User: The target is a phage tail assembly protein from Cronobacter.

Target sequence: MTQTNENTVTLVNPVKRGEQEISTITVIKPNAGTLRGVGLAALATCEVDALIKVLPRMTYPNLTEQEVIALELPDLMALAGKVVGFLSPTSEA

Starting nanobody, numbered sequentially along the chain: QVQLVESGGGLVQAGGSLRLSCAASGITGRIYAMGWYRQAPGKERELVAGIEWEDGSTYYADSVKGRFTISRDNAKNTVYLQMNSLKPEDTAVYYCAAFIDRRSLRLYWGQGTQVTVSS

Predicted structure:
């Protein structure tokens, strides 16, 4: 059985929303609208300010900017890796 | 300019071990974290292990917990990944990365080193 959750990140430190916790985030492939107002060079090098703007548009459940700002570094690094993966031209059929 | 240079990749049989090293040079800012990513053909890049630079806190992907150990040498701006009990599914290009604050906090990448685990 093939696993298909490659774009999913399990957070070390779940995001809390009142009594709810979000521990699993799916990163969604971006389109031009996703990238509006964000420099491609800044995103390709994972500048934190660019990630704060784009991750709310690329995550399910959608994170808020404040939730992205509050991420611990391991969780931010994991999400950044997924973003870079979508920006890379290295896909295989 | 910042450069990250990986070493230690290669070919190894299943059950074997490898140790990767990554030295950061040209640092004109503050390192916040370093880590190792991997990307296999047709797969997305994933964070394998990370270490926060000041306090030494570590993170591991579930698929490598208990087998891989990340460590650092702050004086040399170097991060290491000890990979034990290697499996064919660990085969990938391994990339060193560092969060460094110069003009802004961003991730810098190494060139990658190939790790191939044969059955």
């Amino acid at each position: 059985m093939t696993q298909t959750n490659e774009n999913t990140v399990t957070l070390v430190n779940p995001v809390k929303r009142g009594e709810q916790e979000i521990s699993t985030i799916t990163v969604i492939k971006p389109n031009a609208g996703t990238l509006r107002g964000v420099g491609l060079a800044a995103l390709a090098t994972c500048e934190v300010d660019a990630l704060i703007k784009v991750l709310p548009r690329m995550t399910y459940p959608n994170l808020t900017e404040q939730e992205v700002i509050a991420l611990e570094l391991p969780d931010l690094m994991a999400l950044a890796g997924k973003v870079v993966g979508f920006l890379s031209p290295t896909s295989e059929a | 300019q910042v450069q990250l240079v990986e070493s230690g990749g290669g070919l190894v049989q299943a059950g074997g071990s490898l140790r990767l090293s990554c030295a950061a040079s040209g640092i004109t800012g503050r390192i916040y974290a370093m880590g190792w990513y991997r990307q296999a053909p047709g797969k997305e890049r994933e964070l394998v292990a990370g270490i926060e630079w000041e306090d030494g806190s570590t993170y591991y992907a579930d698929s490598v917990k208990g087998r891989f150990t990340i460590s650092r040498d702050n004086a040399k701006n170097t991060v290491y990944l000890q990979m034990n009990s290697l499996k064919p599914e660990d085969t990938a290009v391994y990339y060193c990365a560092a969060f460094i604050d110069r003009r802004s906090l961003r991730l810098y990448w190494g060139q990658g080193t190939q790790v191939t685990v044969s059955s």

All structures and binding changes here are computed predictions, not laboratory measurements.

How does Met34Arg/Tyr59Val/Arg106Tyr fare against the starting nanobody?

Model: It is predicted to fare worse, so the starting design remains the parent. There, binder Met34 grazes target Met77, Tyr59 rests on target Val12 and Pro74, and Arg106 hydrogen-bonds to target Thr45 while lying against Glu47. The candidate has no reliable modelled placement, so no single replacement can be blamed.

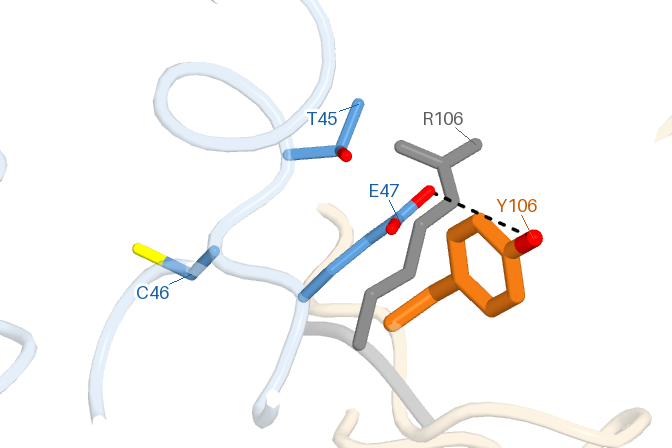
Arg106Tyr beside target Thr45, Cys46 and Glu47, with the old side chain gray, the new one orange and target residues blue. Dashes in these pictures mark polar contacts in a single prediction; the discussion ignores those that don't recur across predictions.

User: What is the expected binding outcome of Asp101Leu?

Model: Probably unchanged binding, and the parent stays. Neither side chain at this CDR3 position makes lasting contact with the target, which may explain why losing the charge matters little.

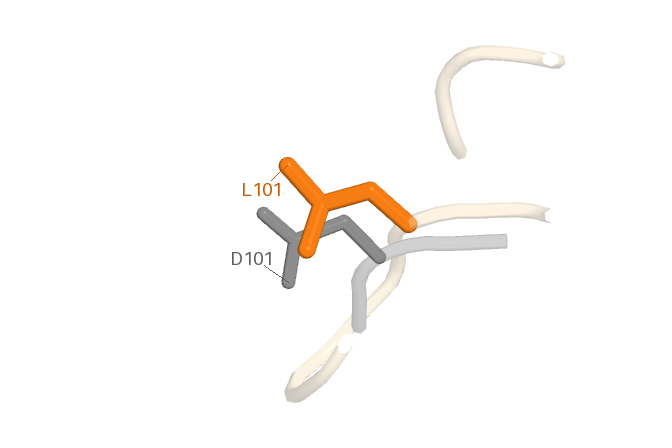
Asp101Leu, with no target residue close enough to draw.

User: Evaluate Phe99Ile against the parent.

Model: It probably underperforms and is dropped. In CDR3, Phe99 sits against a hydrophobic patch formed by target Val48, Leu73, Leu76 and Met77. With isoleucine, the predicted complex becomes uncertain. Hydrophobicity alone seems insufficient, perhaps because a shorter, branched side chain cannot cover the patch as a ring does.

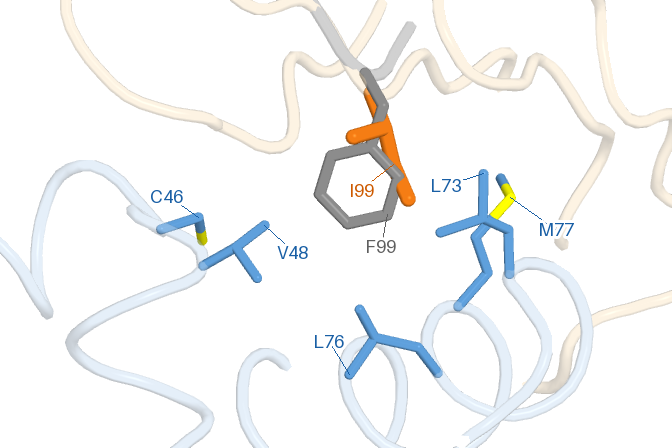
Phe99Ile with target Cys46, Val48, Leu73, Leu76 and Met77.

User: How does Gly35Trp/Glu52Ile/Leu107Gln fare?

Model: Worse in the prediction, with no dependable binding geometry, so the parent stands. Binder Gly35 lies just within reach of target Met77, and Glu52 is near the like-charged target Glu72. Leu107 touches target Cys46 and forms a backbone hydrogen bond with Thr45. Crowding by tryptophan or a lost nonpolar contact at 107 could outweigh any relief of repulsion.

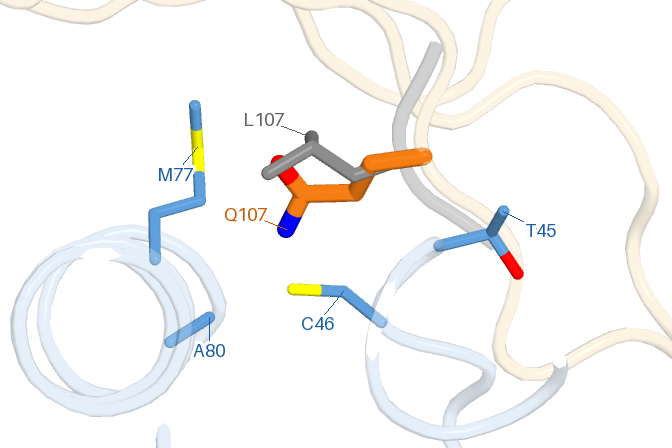
Leu107Gln, laid onto the parent's pose, with target Thr45, Cys46, Met77 and Ala80.

User: What is expected of Gly35Ala/Glu52Pro/Leu105Phe?

Model: Probably diminished binding, so it is set aside. The parent's Leu105 leans on target Val48 and pairs with it backbone to backbone. The candidate's contacts cannot be read with confidence. Proline might distort CDR2, or alanine might crowd target Met77, but these effects cannot be separated from the change at 105.

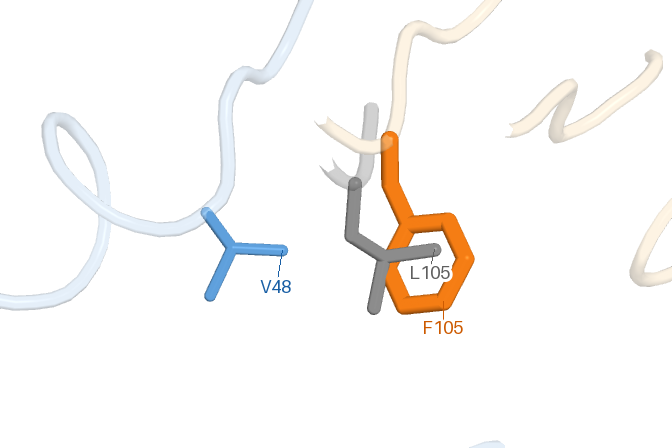
Leu105Phe beside target Val48.

User: Evaluate Thr58Ile/Ser104Lys/Leu105Phe.

Model: It probably outperforms the parent and takes its place. Phe105 keeps leucine's interactions with target Val48 and also reaches target Leu73. Lys104 lies against target Glu47, which serine only brushed, and Ile58 makes a new, faint contact with target Val12. Elsewhere, binder Glu44 meets target Gly85, and Tyr59 meets target Ala78. Broader hydrophobic coverage and a positive charge beside an acid are plausible contributors, though neither is isolated.

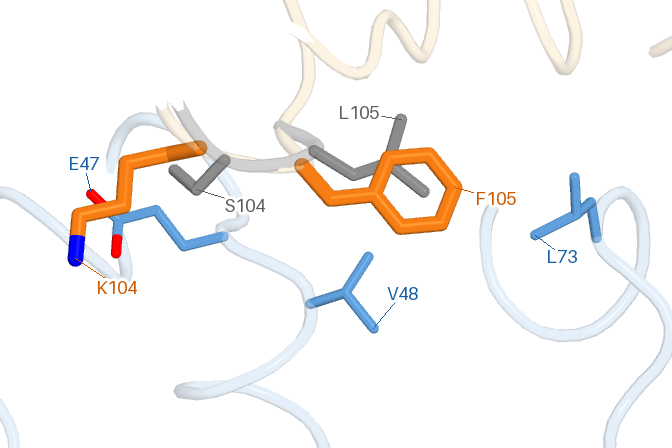
Leu105Phe and Ser104Lys with target Glu47, Val48 and Leu73.

User: How does Asp55Glu/Ile58Tyr/Arg106Asn compare with this parent?

Model: It is predicted to fare far worse and is discarded. Binder Asp55 sits near target Glu72, and glutamate preserves that like-charge pairing. Tyrosine adds bulk where Ile58 skims target Val12, while asparagine may be too short to follow Arg106 along target Thr45 and Glu47. Without a trustworthy modelled complex, these remain guesses.

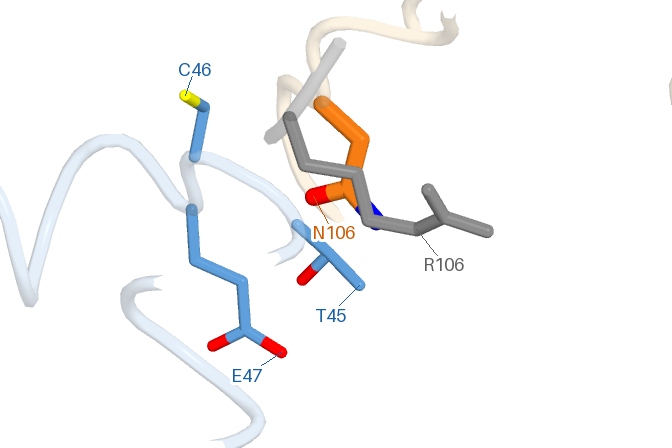
Arg106Asn beside target Thr45, Cys46 and Glu47.

User: What binding is expected from Gly35Ser/Asp55Asn/Arg106Leu?

Model: Probably greatly diminished binding, leaving the parent in place. Asn55 removes a negative charge near target Glu72, but serine adds bulk near target Met77, and leucine puts a nonpolar group where Arg106 meets target Thr45 and Glu47. No convincing placement emerges to show which matters.

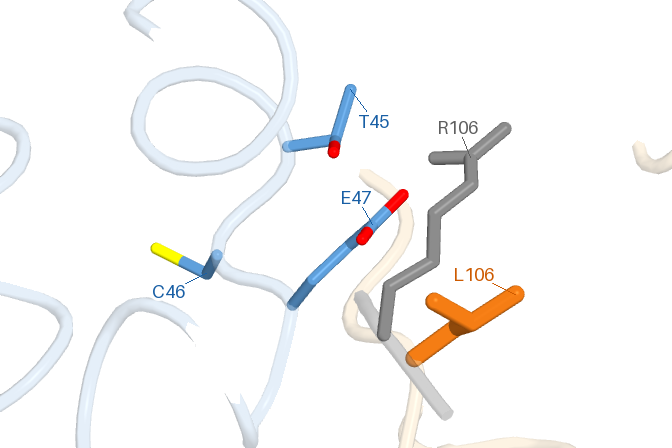
Arg106Leu beside target Thr45, Cys46 and Glu47.

User: Evaluate Phe99Trp/Phe105Met/Arg106Ala.

Model: It probably underperforms and is not kept. The parent's Phe99 and Phe105 together cover target Val48, Leu73, Leu76 and Met77. This candidate enlarges one ring, swaps the other for a flexible chain and trims away most of Arg106. Its docking is unresolved, and any of these changes could spoil the CDR3 fit.

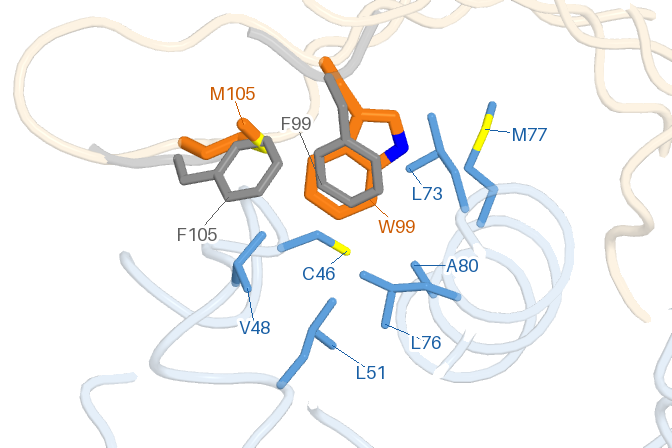
Phe99Trp and Phe105Met with target residues including Val48, Leu73, Leu76 and Met77.

User: How does Tyr59Asn fare?

Model: It is predicted to fare better and becomes the parent. In CDR2, Tyr59 rested against target Val12 and Ala78. Asparagine keeps the Val12 contact, touches target Pro74, and hydrogen-bonds to target Asp75 and the backbone of Thr10. The gain belongs to this replacement alone, probably because a compact amide fits polar partners that the ring left unused.

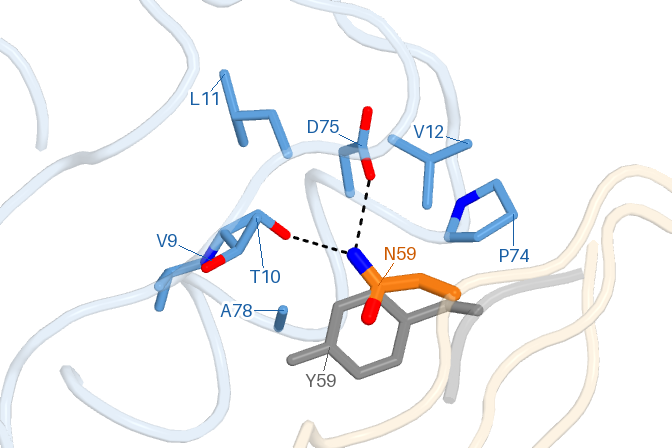
Tyr59Asn with target residues including Thr10, Val12, Pro74, Asp75 and Ala78.

User: What is the expected outcome of Phe99Tyr/Phe105Gly/Arg106Lys?

Model: Probably much weaker binding, so the parent is retained. Tyrosine adds a hydroxyl at the hydrophobic patch, glycine removes the ring touching target Val48 and Leu73, and lysine replaces an arginine that hydrogen-bonds to target Thr45. Glycine is a natural suspect, since it also loosens the backbone, but the model is too uncertain to tell.

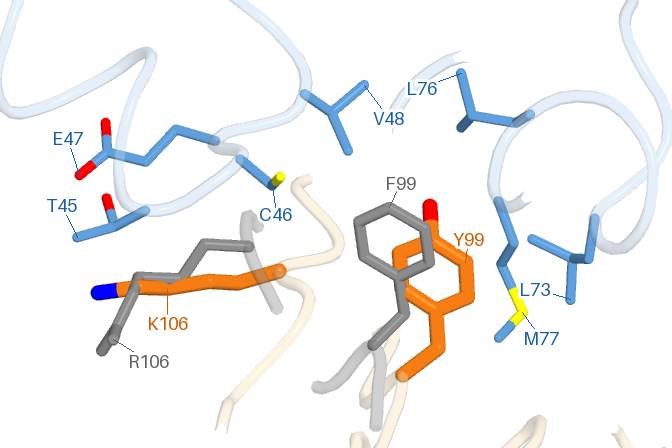
Phe99Tyr and Arg106Lys with target residues including Thr45, Glu47, Val48 and Met77.

User: Evaluate Glu52Arg/Ser57Asn/Asn59Ser.

Model: It probably falls far short of the parent and is dropped. Binder Glu52 touches target Pro74 near Glu72, and Ser57 grazes the same proline. Arginine looks complementary on charge, yet no credible complex is predicted. It may be too bulky, or Ser59 may be too short for asparagine's bonds to target Thr10 and Asp75.

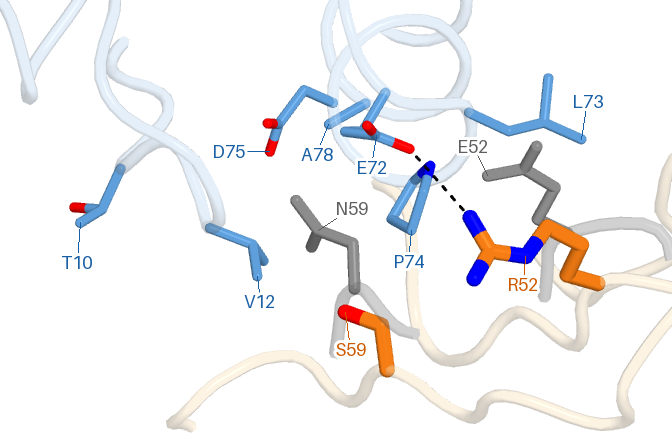
Asn59Ser and Glu52Arg with target residues including Thr10, Glu72, Pro74 and Asp75.

User: How does Ser57Asn/Phe105Ile/Arg106Glu fare?

Model: About equally in the prediction, so the parent stays. Asn57 gains a hydrogen bond to target Glu72. Ile105 holds target Val48 but loses Leu73, which binder Glu52 now touches. Glu106 preserves arginine's contacts, including the hydrogen bond to target Thr45, despite sitting near the like-charged Glu47. Binder Lys104 forms a salt bridge with that glutamate, while Glu44 leaves target Gly85. Gains and losses may cancel, and a positive charge at 106 appears dispensable in this combination.

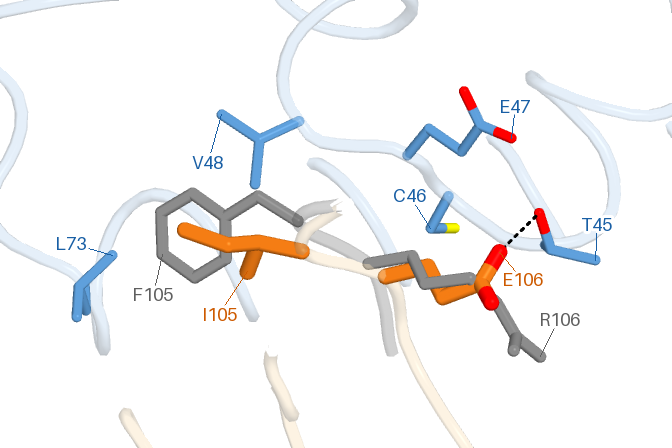
Arg106Glu and Phe105Ile with target Thr45, Cys46, Glu47, Val48 and Leu73.

User: What is expected of Glu54Asp/Phe99Tyr/Arg102Ser?

Model: Probably improved binding, making this the parent. Tyr99 retains phenylalanine's contacts with target Val48, Leu76 and Met77, and now touches target Cys46 and hydrogen-bonds to its backbone. Binder positions 54 and 102 have no persistent target contact before or after. Tyrosine is therefore the likeliest contributor, although indirect effects from the others remain possible.

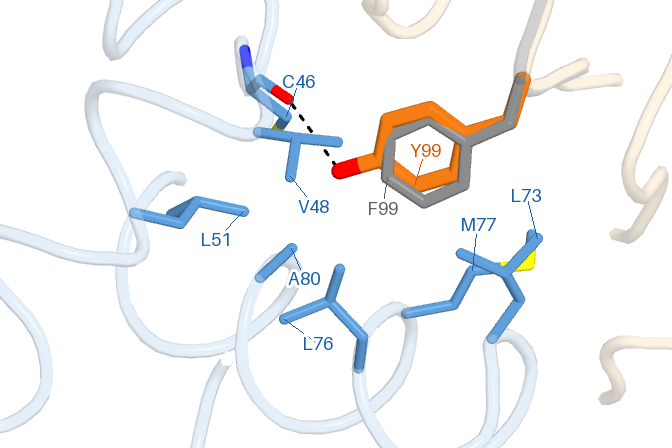
Phe99Tyr with target residues including Cys46, Val48, Leu76 and Met77.

User: Evaluate Tyr99Phe/Phe105Leu/Leu107Met.

Model: It probably underperforms, and the parent is kept. Phe99 maintains the nonpolar contacts but cannot hydrogen-bond to target Cys46. Leu105 keeps target Val48 and loses Leu73, while Met107 reproduces leucine's interactions with target Thr45 and Cys46. Binder Trp109 also loses its hydrogen bond to the backbone of target Ala44. These losses could jointly explain the decline.

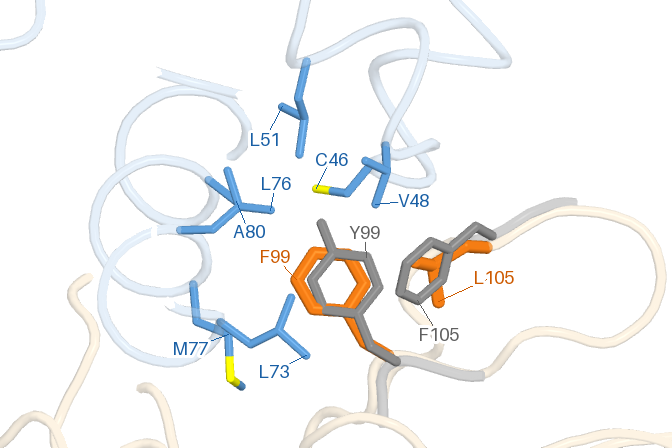
Tyr99Phe and Phe105Leu with target residues including Cys46, Val48 and Leu73.

User: How does Phe105Val fare?

Model: It is predicted to fare worse and is not adopted. Valine preserves the backbone pairing and side-chain contact with target Val48 but no longer reaches Leu73. A new backbone hydrogen bond between binder Gly42 and target Ser91 apparently does not compensate. This lone replacement suggests that phenylalanine's reach matters.

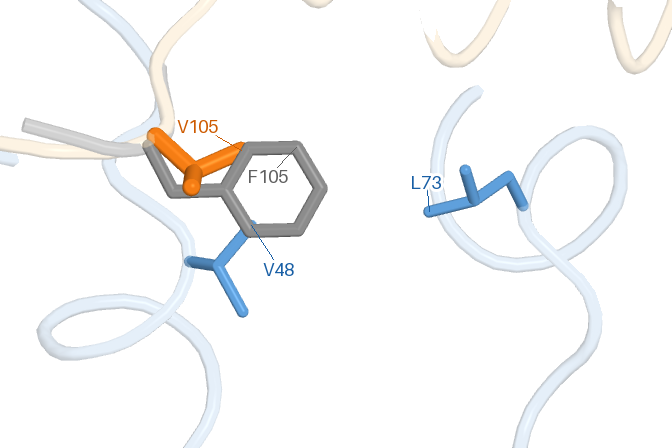
Phe105Val with target Val48 and Leu73.

User: Which design is best overall?

Model: The one carrying Glu54Asp/Thr58Ile/Tyr59Asn/Phe99Tyr/Arg102Ser/Ser104Lys/Leu105Phe. It is predicted to bind far better than the starting nanobody, with a confidently modelled interface.

Its sequence: QVQLVESGGGLVQAGGSLRLSCAASGITGRIYAMGWYRQAPGKERELVAGIEWDDGSINYADSVKGRFTISRDNAKNTVYLQMNSLKPEDTAVYYCAAYIDSRKFRLYWGQGTQVTVSS

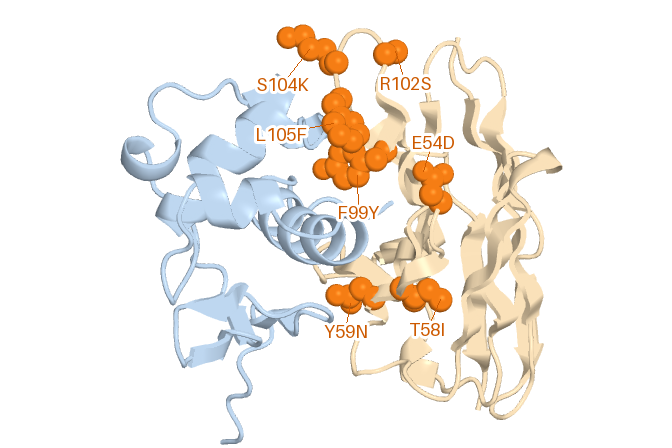
The whole final complex, with the target pale blue, the binder pale orange and side chains that differ from the start as orange spheres.

User: What does this target want from a binder?

Model: The predictions favor aromatic rings over target Val48, Leu73, Leu76 and Met77: tyrosine at binder position 99, which also bonds to the backbone of target Cys46, and phenylalanine at 105. At 59 they favor asparagine, bridging target Thr10 and Asp75.

Around these, the best design uses the backbone at 105 and 107 to pair with target Val48 and Thr45, and long polar side chains at 104 and 106 along target Glu47. Framework Tyr37 and Leu47 cover target Met77, and Trp109 bonds to target Ala44.

The predictions argue against isoleucine at 99 and valine at 105. Replacing binder Gly35 or Glu52 also looks risky, though those changes only appear alongside others. Removing like charges near target Glu72 is no guarantee of a predicted gain, so the fit of the rings and hydrogen bonds is the safer guide.